# Side-chain swaps in a nanobody against a bacterial iron-sulfur cluster repair di-iron protein

A helical surface that mixes aromatic, aliphatic and charged side chains poses an awkward chemical problem: a binder must cover the nonpolar parts without stripping water from polar groups that it cannot partner. The site examined here, on a bacterial iron-sulfur cluster repair di-iron protein, was such a surface, and the binder was a nanobody (VHH).

Target sequence: MKKRATQTLEEEHHIIQKVVGVMAILVEDLDKGKKPEVGILRNLVEFMQVFADKCHHGKEESILFPLLESKGVPVNGCPLGILIHEHQNGRKLVAELGEATEAYVEGKPEGHNLLRTSLQGLVNLYPNHIWKEDYLLFPMTDKILNEEEQQDLVEKFELVERTIGLDVHHRFEQLAATLAEK

Starting nanobody: EVQLVESGGGLVQPGGSLTLSCAASGFTVSGRLMAWYRQAPGKKRELVAGITSHNLTPYMDSVKGRFTISRDNAKNSVYLQMNSLRAEDTAVYYCATIEDPDSNYMRFEDFDLWGQGTLVTVSS

Co-folded model of the target and the binder:
Amino acid sequence: MKKRATQTLEEEHHIIQKVVGVMAILVEDLDKGKKPEVGILRNLVEFMQVFADKCHHGKEESILFPLLESKGVPVNGCPLGILIHEHQNGRKLVAELGEATEAYVEGKPEGHNLLRTSLQGLVNLYPNHIWKEDYLLFPMTDKILNEEEQQDLVEKFELVERTIGLDVHHRFEQLAATLAEK
Amino acid sequence: EVQLVESGGGLVQPGGSLTLSCAASGFTVSGRLMAWYRQAPGKKRELVAGITSHNLTPYMDSVKGRFTISRDNAKNSVYLQMNSLRAEDTAVYYCATIEDPDSNYMRFEDFDLWGQGTLVTVSS
């Protein structure tokens, strides 16, 4: 049986959840006075910007959501409007994490609190966001789209991956696995 | 042999609180995707809260801030703390998991191990 486009997105959600799980551990570490390794923090920022946002959310916003809209799913209501808003919130939080990471590295007094707050914000946002997509959006998508439309999406998703660079997508999959082993 | 048993349901006034328990036997809850579902009379069963293999805790929007899911590995149990209860929270509450411990696909049809349910009634 051919893999559905929604299965591709669900697999990416599993990878993203591993990384968000690392963020939850780092929040606990910060609360105990442990100092996160700078390389880990910078890797988290890059992962969230490239894998989670540019690639994964890019597929959703540029390809999936417009297709669902053409099928009658409103973009200004549930569920698409809420999901788009949460993508924007996630981008803001990742940008804040990047800024917090550099303030923390520079030893600024506000760095610890900014780092903790931005990490906690992502830990609060992403599990609920992913769950809405996995539980509500993707099952709805599978009912609306036939098998041929699903395969067309798979091809368009592959184009997004090629545009970003196939090495980049695979590299971040491996990075997530390495981060989660800790 | 493999089993989920819910408890802690009952009658409560609006604004009240209850704690539901889900005791697992035949497997460990540690590192496992666990969820609470509910079903009101005449309605479809809906996902209320989950705890992922990475201990992230998603909630449906209508219960977010009022309900808290947690895991106690020592007691091999999952809990749902329900605060600020409303009449619309009246339902049979089910604990559920996916028998494949490596699965993270949260579709309703993928959940294949269910408890028998515990009734929560919110009424004055």
């Amino acid at each position: 049986m051919k893999k559905r486009a929604t299965q591709t997105l669900e697999e990416e959600h599993h990878i993203i959840q591993k990384v968000v799980g690392v963020m939850a551990i780092l929040v606990e570490d910060l609360d105990k006075g442990k100092k996160p390794e700078v390389g880990i923090l910078r890797n988290l920022v890059e992962f969230m910007q490239v894998f989670a946002d540019k690639c994964h959310h890019g597929k959703e916003e540029s390809i999936l959501f417009p297709l669902l809209e053409s099928k009658g799913v409103p973009v200004n209501g549930c569920p698409l409007g809420i999901l788009i808003h949460e993508h924007q919130n996630g981008r803001k939080l990742v940008a804040e994490l990047g800024e917090a990471t550099e303030a923390y590295v520079e030893g600024k007094p506000e760095g610890h609190n900014l780092l903790r707050t931005s990490l906690q914000g992502l830990v609060n946002l992403y599990p609920n966001h992913i769950w809405k997509e996995d539980y509500l959006l993707f099952p709805m998508t599978d009912k609306i789209l036939n098998e041929e439309e699903q395969q067309d999406l798979v091809e368009k998703f592959e184009l997004v991956e090629r545009t970003i660079g196939l090495d980049v997508h695979h590299r971040f999959e491996q990075l997530a696995a390495t981060l989660a082993e800790k | 042999e493999v089993q989920l048993v819910e408890s802690g349901g009952g009658l409560v006034q609006p604004g009240g609180s209850l704690t539901l328990s889900c005791a697992a036997s035949g497997f460990t809850v540690s590192g496992r995707l666990m969820a609470w579902y509910r079903q009101a009379p005449g309605k479809k069963r809906e996902l209320v809260a989950g705890i992922t293999s990475h201990n992230l805790t998603p909630y449906m929007d209508s219960v977010k801030g009022r309900f808290t899911i947690s895991r106690d590995n020592a007691k091999n149990s999952v809990y749902l703390q329900m605060n600020s209860l409303r009449a619309e929270d009246t339902a049979v509450y089910y604990c559920a998991t996916i028998e494949d411990p490596d699965s993270n696909y949260m579709r309703f049809e993928d959940f294949d191990l269910w408890g028998q349910g515990t009734l929560v009634t919110v009424s004055s």

All structures and effects below came from a structure prediction model, not from measurement, and real binding may differ. Each mutant was compared with the parent sequence, meaning the best design up to that point. All swaps were in the binder, and numbering is sequential along each chain rather than by an antibody scheme.

## 1. P58F and N104S

Binder P58, in CDR2, rested against target P127, N128 and W131, while N104, in CDR3, touched and hydrogen-bonded to target H14. The double mutant was predicted to bind much more weakly. No reliable pose emerged. Phenylalanine may have been too bulky for the proline's place, but its effect could not be separated from that of shortening residue 104.

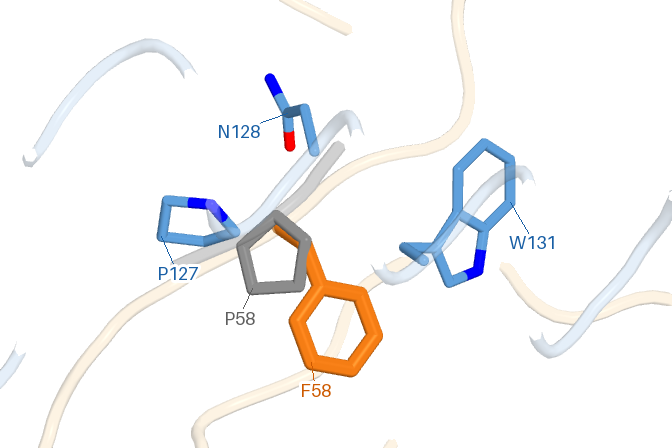
The P58F swap beside target P127, N128 and W131, with the old side chain in gray, the new one in orange and target residues in blue. Here and below, any dashes link polar atoms that lie close in one sampled model; the text counts only contacts that most of the models share.

## 2. Y59R

Y59, in CDR2, hydrogen-bonded through its backbone to target N128. Arginine here was expected to hurt, and the parent sequence was kept. The mutant could not be placed with confidence. Since arginine offers the same backbone groups, the original contact did not explain the loss.

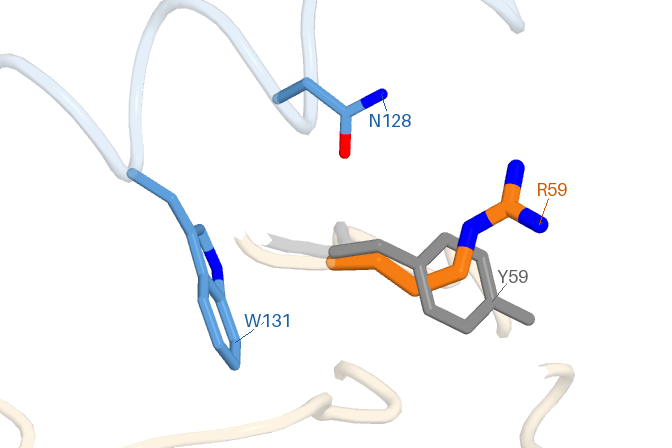
The Y59R swap with target N128 and W131.

## 3. P58A

This swap removed only the proline ring that lay against target P127, N128 and W131. Predicted binding was much weaker, and the complex had no dependable geometry. Proline both supplies a compact nonpolar surface and restricts the backbone, and alanine probably gave up some of each.

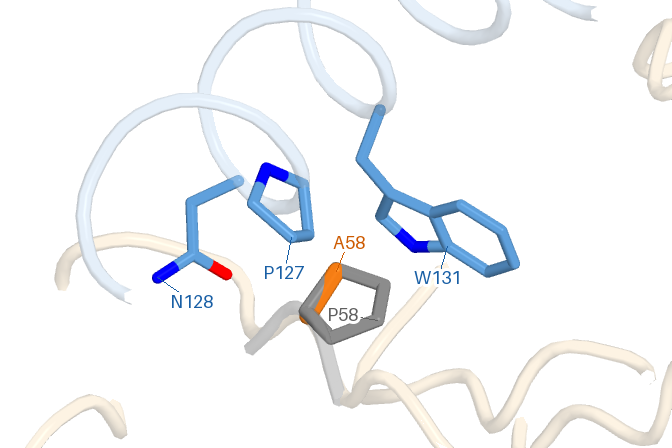
The P58A swap with target P127, N128 and W131.

## 4. T52N and L56F

In CDR2, T52 only grazed target Q17, whereas L56 nestled among target Q17, V20, G21 and P127. Together the swaps were expected to hurt badly. The binding mode became uncertain. A rigid aromatic ring may have fitted poorly where leucine had sat, although asparagine at 52 could also have disturbed the loop.

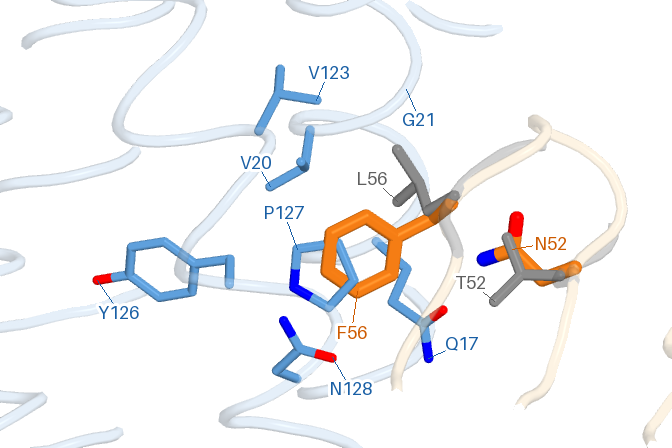
L56F and T52N, overlaid on the parent's pose, with target residues including Q17, V20, G21 and P127.

## 5. H54F

Binder H54, also in CDR2, leaned on target K18. The mutant was predicted to bind more tightly and became the parent sequence. F54 kept the K18 contact and extended to target H14 and Q17. The larger, less polar ring probably covered more of this helix face, where even polar side chains present carbon surfaces for packing.

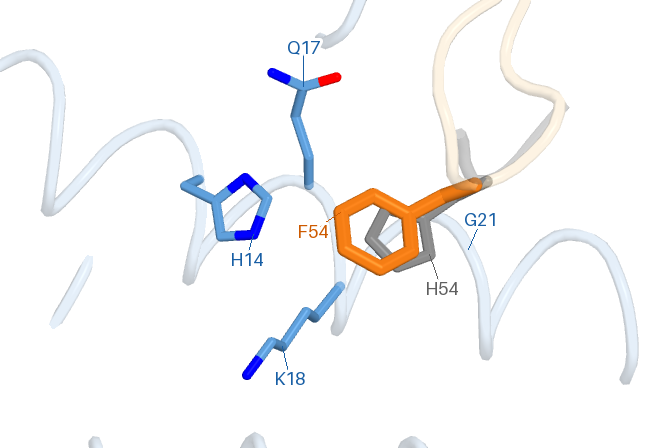
The H54F swap with target H14, Q17, K18 and G21.

## 6. S53E and F108Y

S53, in CDR2, made marginal contact with target H14, and F108, in CDR3, had no consistent target partner. The pair was expected to help, and both swaps were carried forward. E53 lay against H14, while Y108 still made no lasting contact. The longer reach of glutamate was a plausible cause, but neither swap was tested alone.

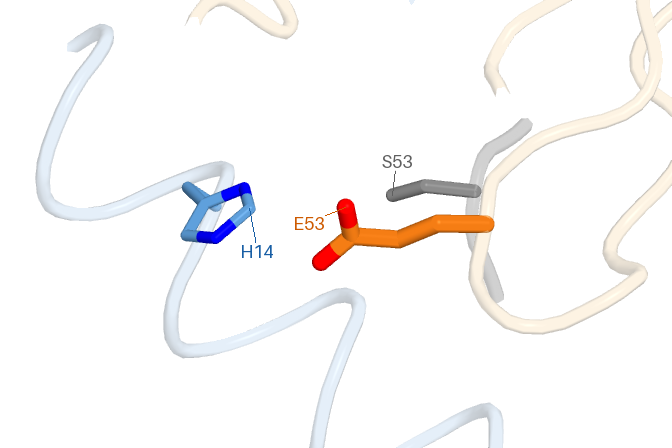
The S53E swap with target H14.

## 7. F54L and N104D

Binder F54 covered target H14, Q17 and K18, while N104 by now only brushed H14. Much weaker binding was predicted for this mutant, which lacked a trustworthy pose. Leucine may have been a poor substitute for a flat ring, or aspartate may have brought an unfavorable charge near the acidic target residues beside CDR3.

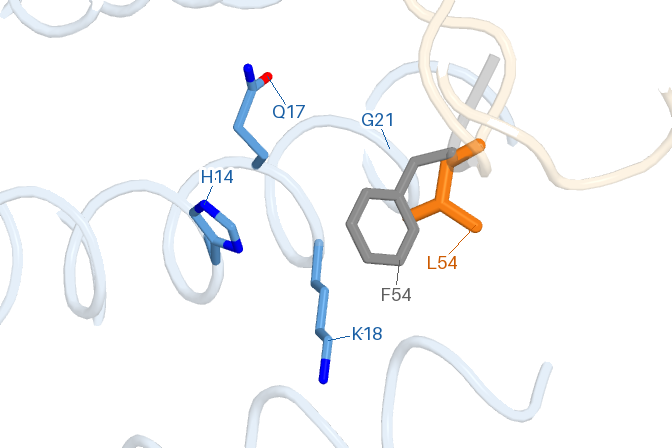
The F54L swap with target H14, Q17, K18 and G21.

## 8. Y59R

This swap recurred in a parent sequence carrying E53, F54 and Y108, where Y59 still made its backbone hydrogen bond to target N128. Predicted binding was essentially unchanged, and tyrosine was retained. R59 preserved the bond, as suits a main-chain interaction. The contrast with mutant 2 suggested that the effect of this swap depended on the rest of the interface.

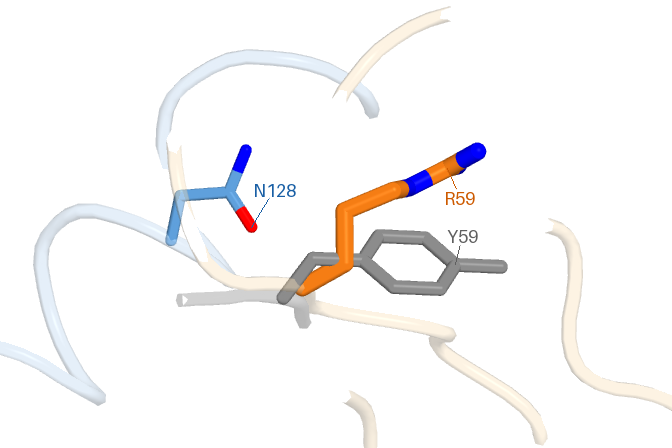
The Y59R swap with target N128.

## 9. F54A and R107N

F54 lay across target H14, Q17 and K18. R107, in CDR3, formed salt bridges with target E10 and D142 and touched P139, although it sat near the like-charged target R4. The swaps were expected to hurt severely. No well-defined complex was obtained. Removing both an aromatic surface and a charge partner for the acidic patch was probably costly, in unknown proportions.

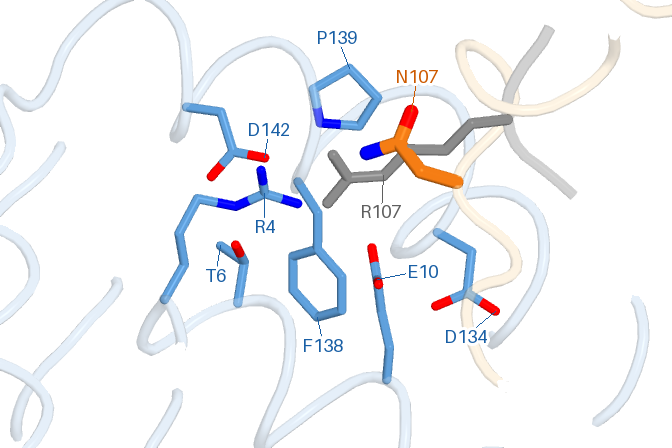
The R107N swap with target residues including R4, E10, P139 and D142.

## 10. F54R and L56R

Binder F54 contacted target H14, Q17 and K18, and L56 adjoined it on target Q17, V20, G21 and P127. With arginine at both positions, the nanobody was predicted to bind far more weakly. Its placement was unreliable. Burying charged groups on a partly nonpolar surface near target K18 was likely unfavorable, though either swap might have dominated.

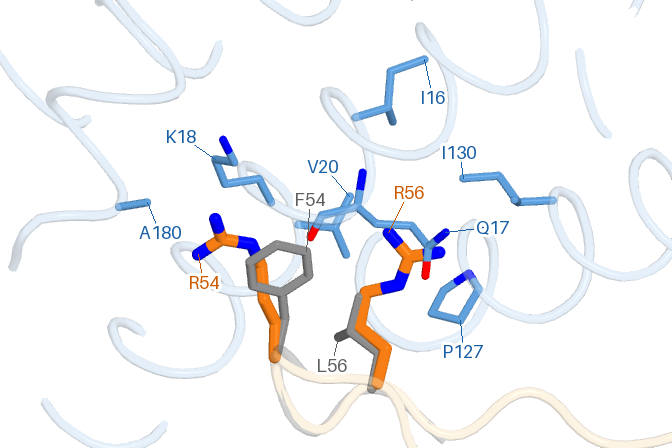
F54R and L56R, overlaid on the parent's pose, with target residues including Q17, K18, V20 and P127.

## 11. L56R and P58S

L56 occupied the patch around target V20 and G21, and P58 continued the contact across target P127, N128 and W131. This mutant, too, was predicted to bind much more weakly, and no convincing pose was found. Both swaps put polar groups in place of hydrocarbon, which may have undone the close packing of CDR2.

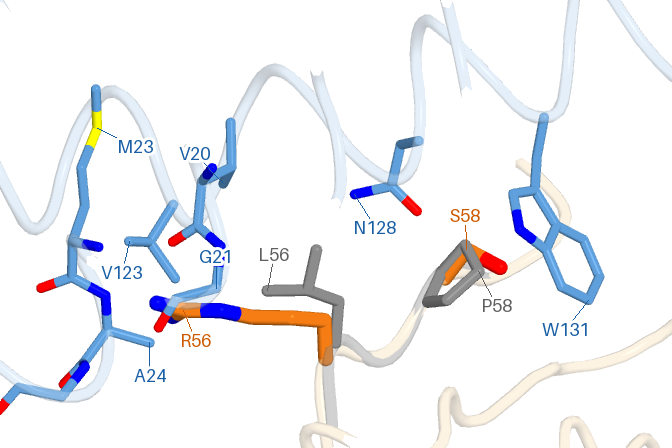
L56R and P58S, overlaid on the parent's pose, with target residues including V20, G21, N128 and W131.

## 12. Y105G

The ring of Y105, in CDR3, rested on target E10. Removing it was expected to help, and G105 entered the parent sequence. Glycine made no persistent target contact, so direct interactions did not account for the gain. It may have relieved crowding or let the loop adopt a more favorable shape.

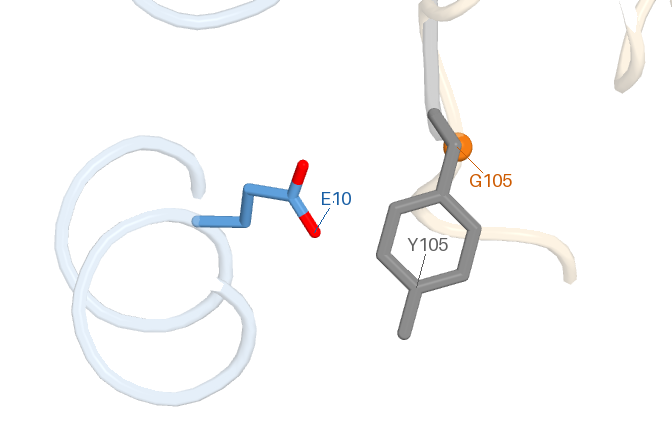
The Y105G swap with target E10.

## 13. F54Y and R107F

F54 sat on target H14, Q17 and K18, while R107 paired with target E10 and D142 and lay against F138 and P139. The prediction was for much weaker binding. The mutant's contacts could not be assigned reliably. Phenylalanine could not have maintained the salt bridges, and the added hydroxyl at 54 may have carried its own penalty.

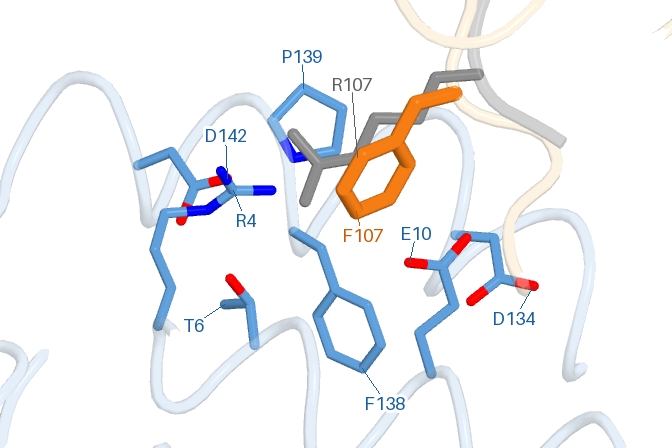
The R107F swap with target residues including E10, F138, P139 and D142.

## 14. T57I

T57, between L56 and P58 in CDR2, made only glancing contact with target N128. The mutant was predicted to bind more weakly and was set aside. I57 merely skimmed target P127 and N128. Elsewhere, binder L33 gained contact with target W131, while P58 lost contact with N128. The larger side chain may have shifted the loop without adding useful packing of its own.

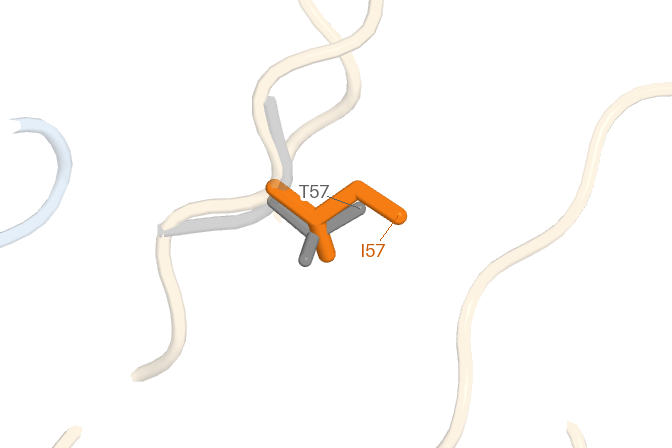
The T57I swap, with no target residue near enough to be drawn.

## 15. A35H and Y59R

A35, in CDR1, scarcely reached target W131, and Y59 retained its backbone bond to target N128. Tighter binding was predicted, and both swaps joined the parent sequence.

H35 packed against target W131 and Y135, and R59 kept the backbone bond. Binder M60 gained contact with W131, while binder M106 left W131, met target E10 and formed a backbone hydrogen bond to Y135. Hydrogen bonds from the binder's L47 backbone to Y135 and from E53 to target H14 were lost. Histidine plausibly filled space beside the target's aromatic rings. The earlier Y59R mutants were consistent with that reading, but A35H was never tested alone.

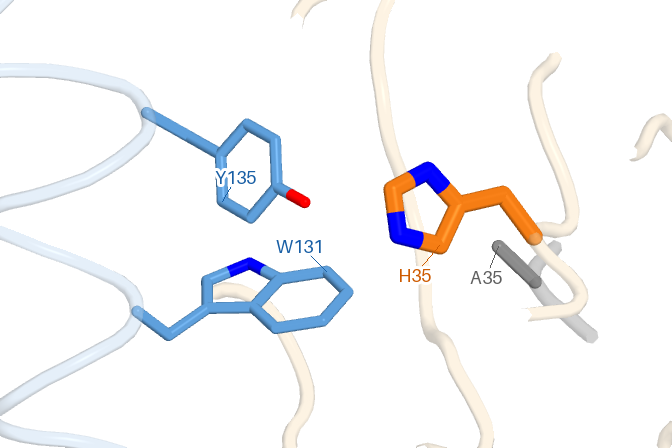
The A35H swap with target W131 and Y135.

## 16. F54H

This swap restored the starting histidine where F54 spanned target H14, Q17 and K18. It was expected to hurt greatly. H54 touched only K18, and binder M106 lost its packing against target Y135. Mirroring mutant 5, the result supported the inference that phenylalanine's broader coverage of this helix mattered.

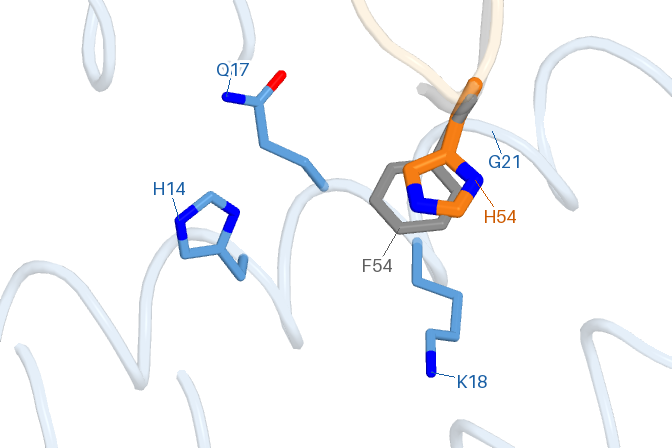
The F54H swap with target H14, Q17, K18 and G21.

## 17. T52I and R107V

T52 lay at the fringe of target Q17, and R107 bridged target E10 and D142 while touching P139. The mutant was predicted to bind far more weakly, with no credible pose. Valine has neither arginine's reach nor its charge. Every mutant lacking R107 fared poorly, which suggested a role for the salt bridges, although each also carried a second swap.

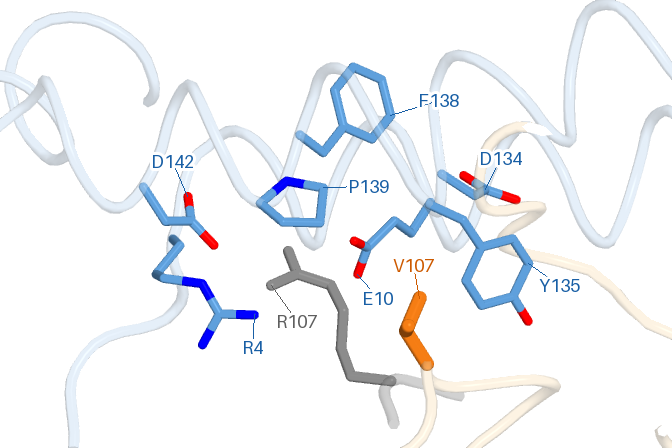
R107V, overlaid on the parent's pose, with target residues including R4, E10, P139 and D142.

## 18. P58S

In this parent sequence, P58 rested on target P127 and W131. Serine was expected to hurt substantially and was not adopted. S58 hydrogen-bonded to target N128 and the P127 backbone and touched N128 and W131, but binder H35 lost its contact with W131. The new hydrogen bonds, which must compete with water, apparently did not repay the loss of proline's shape and rigidity.

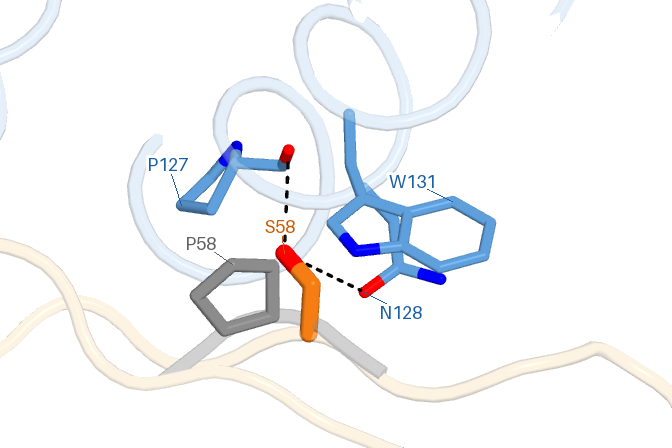
The P58S swap with target P127, N128 and W131.

## The resulting design and the preferences of the site

The best design was mutant 15, which carried A35H, S53E, H54F, Y59R, Y105G and F108Y and was predicted to bind much more tightly than the starting nanobody.

Final sequence: EVQLVESGGGLVQPGGSLTLSCAASGFTVSGRLMHWYRQAPGKKRELVAGITEFNLTPRMDSVKGRFTISRDNAKNSVYLQMNSLRAEDTAVYYCATIEDPDSNGMRYEDFDLWGQGTLVTVSS

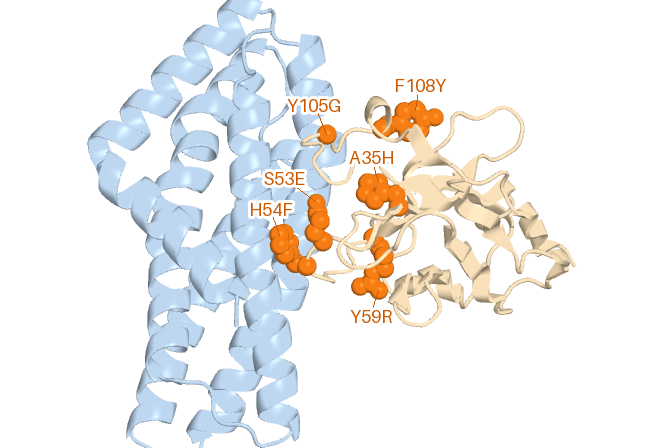
The whole final complex, with the target in pale blue, the binder in pale orange and side chains that differ from the start as orange spheres.

The predictions favored a closely fitted, nonpolar CDR2 face. The clearest evidence, from single swaps, supported phenylalanine at 54 across target H14, Q17 and K18, and proline at 58 against target P127 and W131. Leucine at 56 appeared to suit the patch around target V20 and G21, and a long cationic side chain at 107 appeared to suit target E10 and D142, although these positions were changed only in double mutants.

In the favored design, target W131 and Y135 were covered by binder H35 and framework L47, with M60 also on W131 and M106 on Y135. Binder D61 formed a salt bridge with target K132. Of these binder positions, only 35 was varied. Position 59 contacted target N128 through its backbone with either side chain, and position 105 did better with glycine than with tyrosine.

The predictions disfavored histidine at 54, alanine or serine at 58 and isoleucine at 57, as well as combinations that otherwise replaced F54 or P58, put arginine or phenylalanine at 56, or removed the charge at 107. Overall, they favored side chains matched in shape to the helices and in charge to the acidic patch, over added bulk or extra hydrogen bonds alone.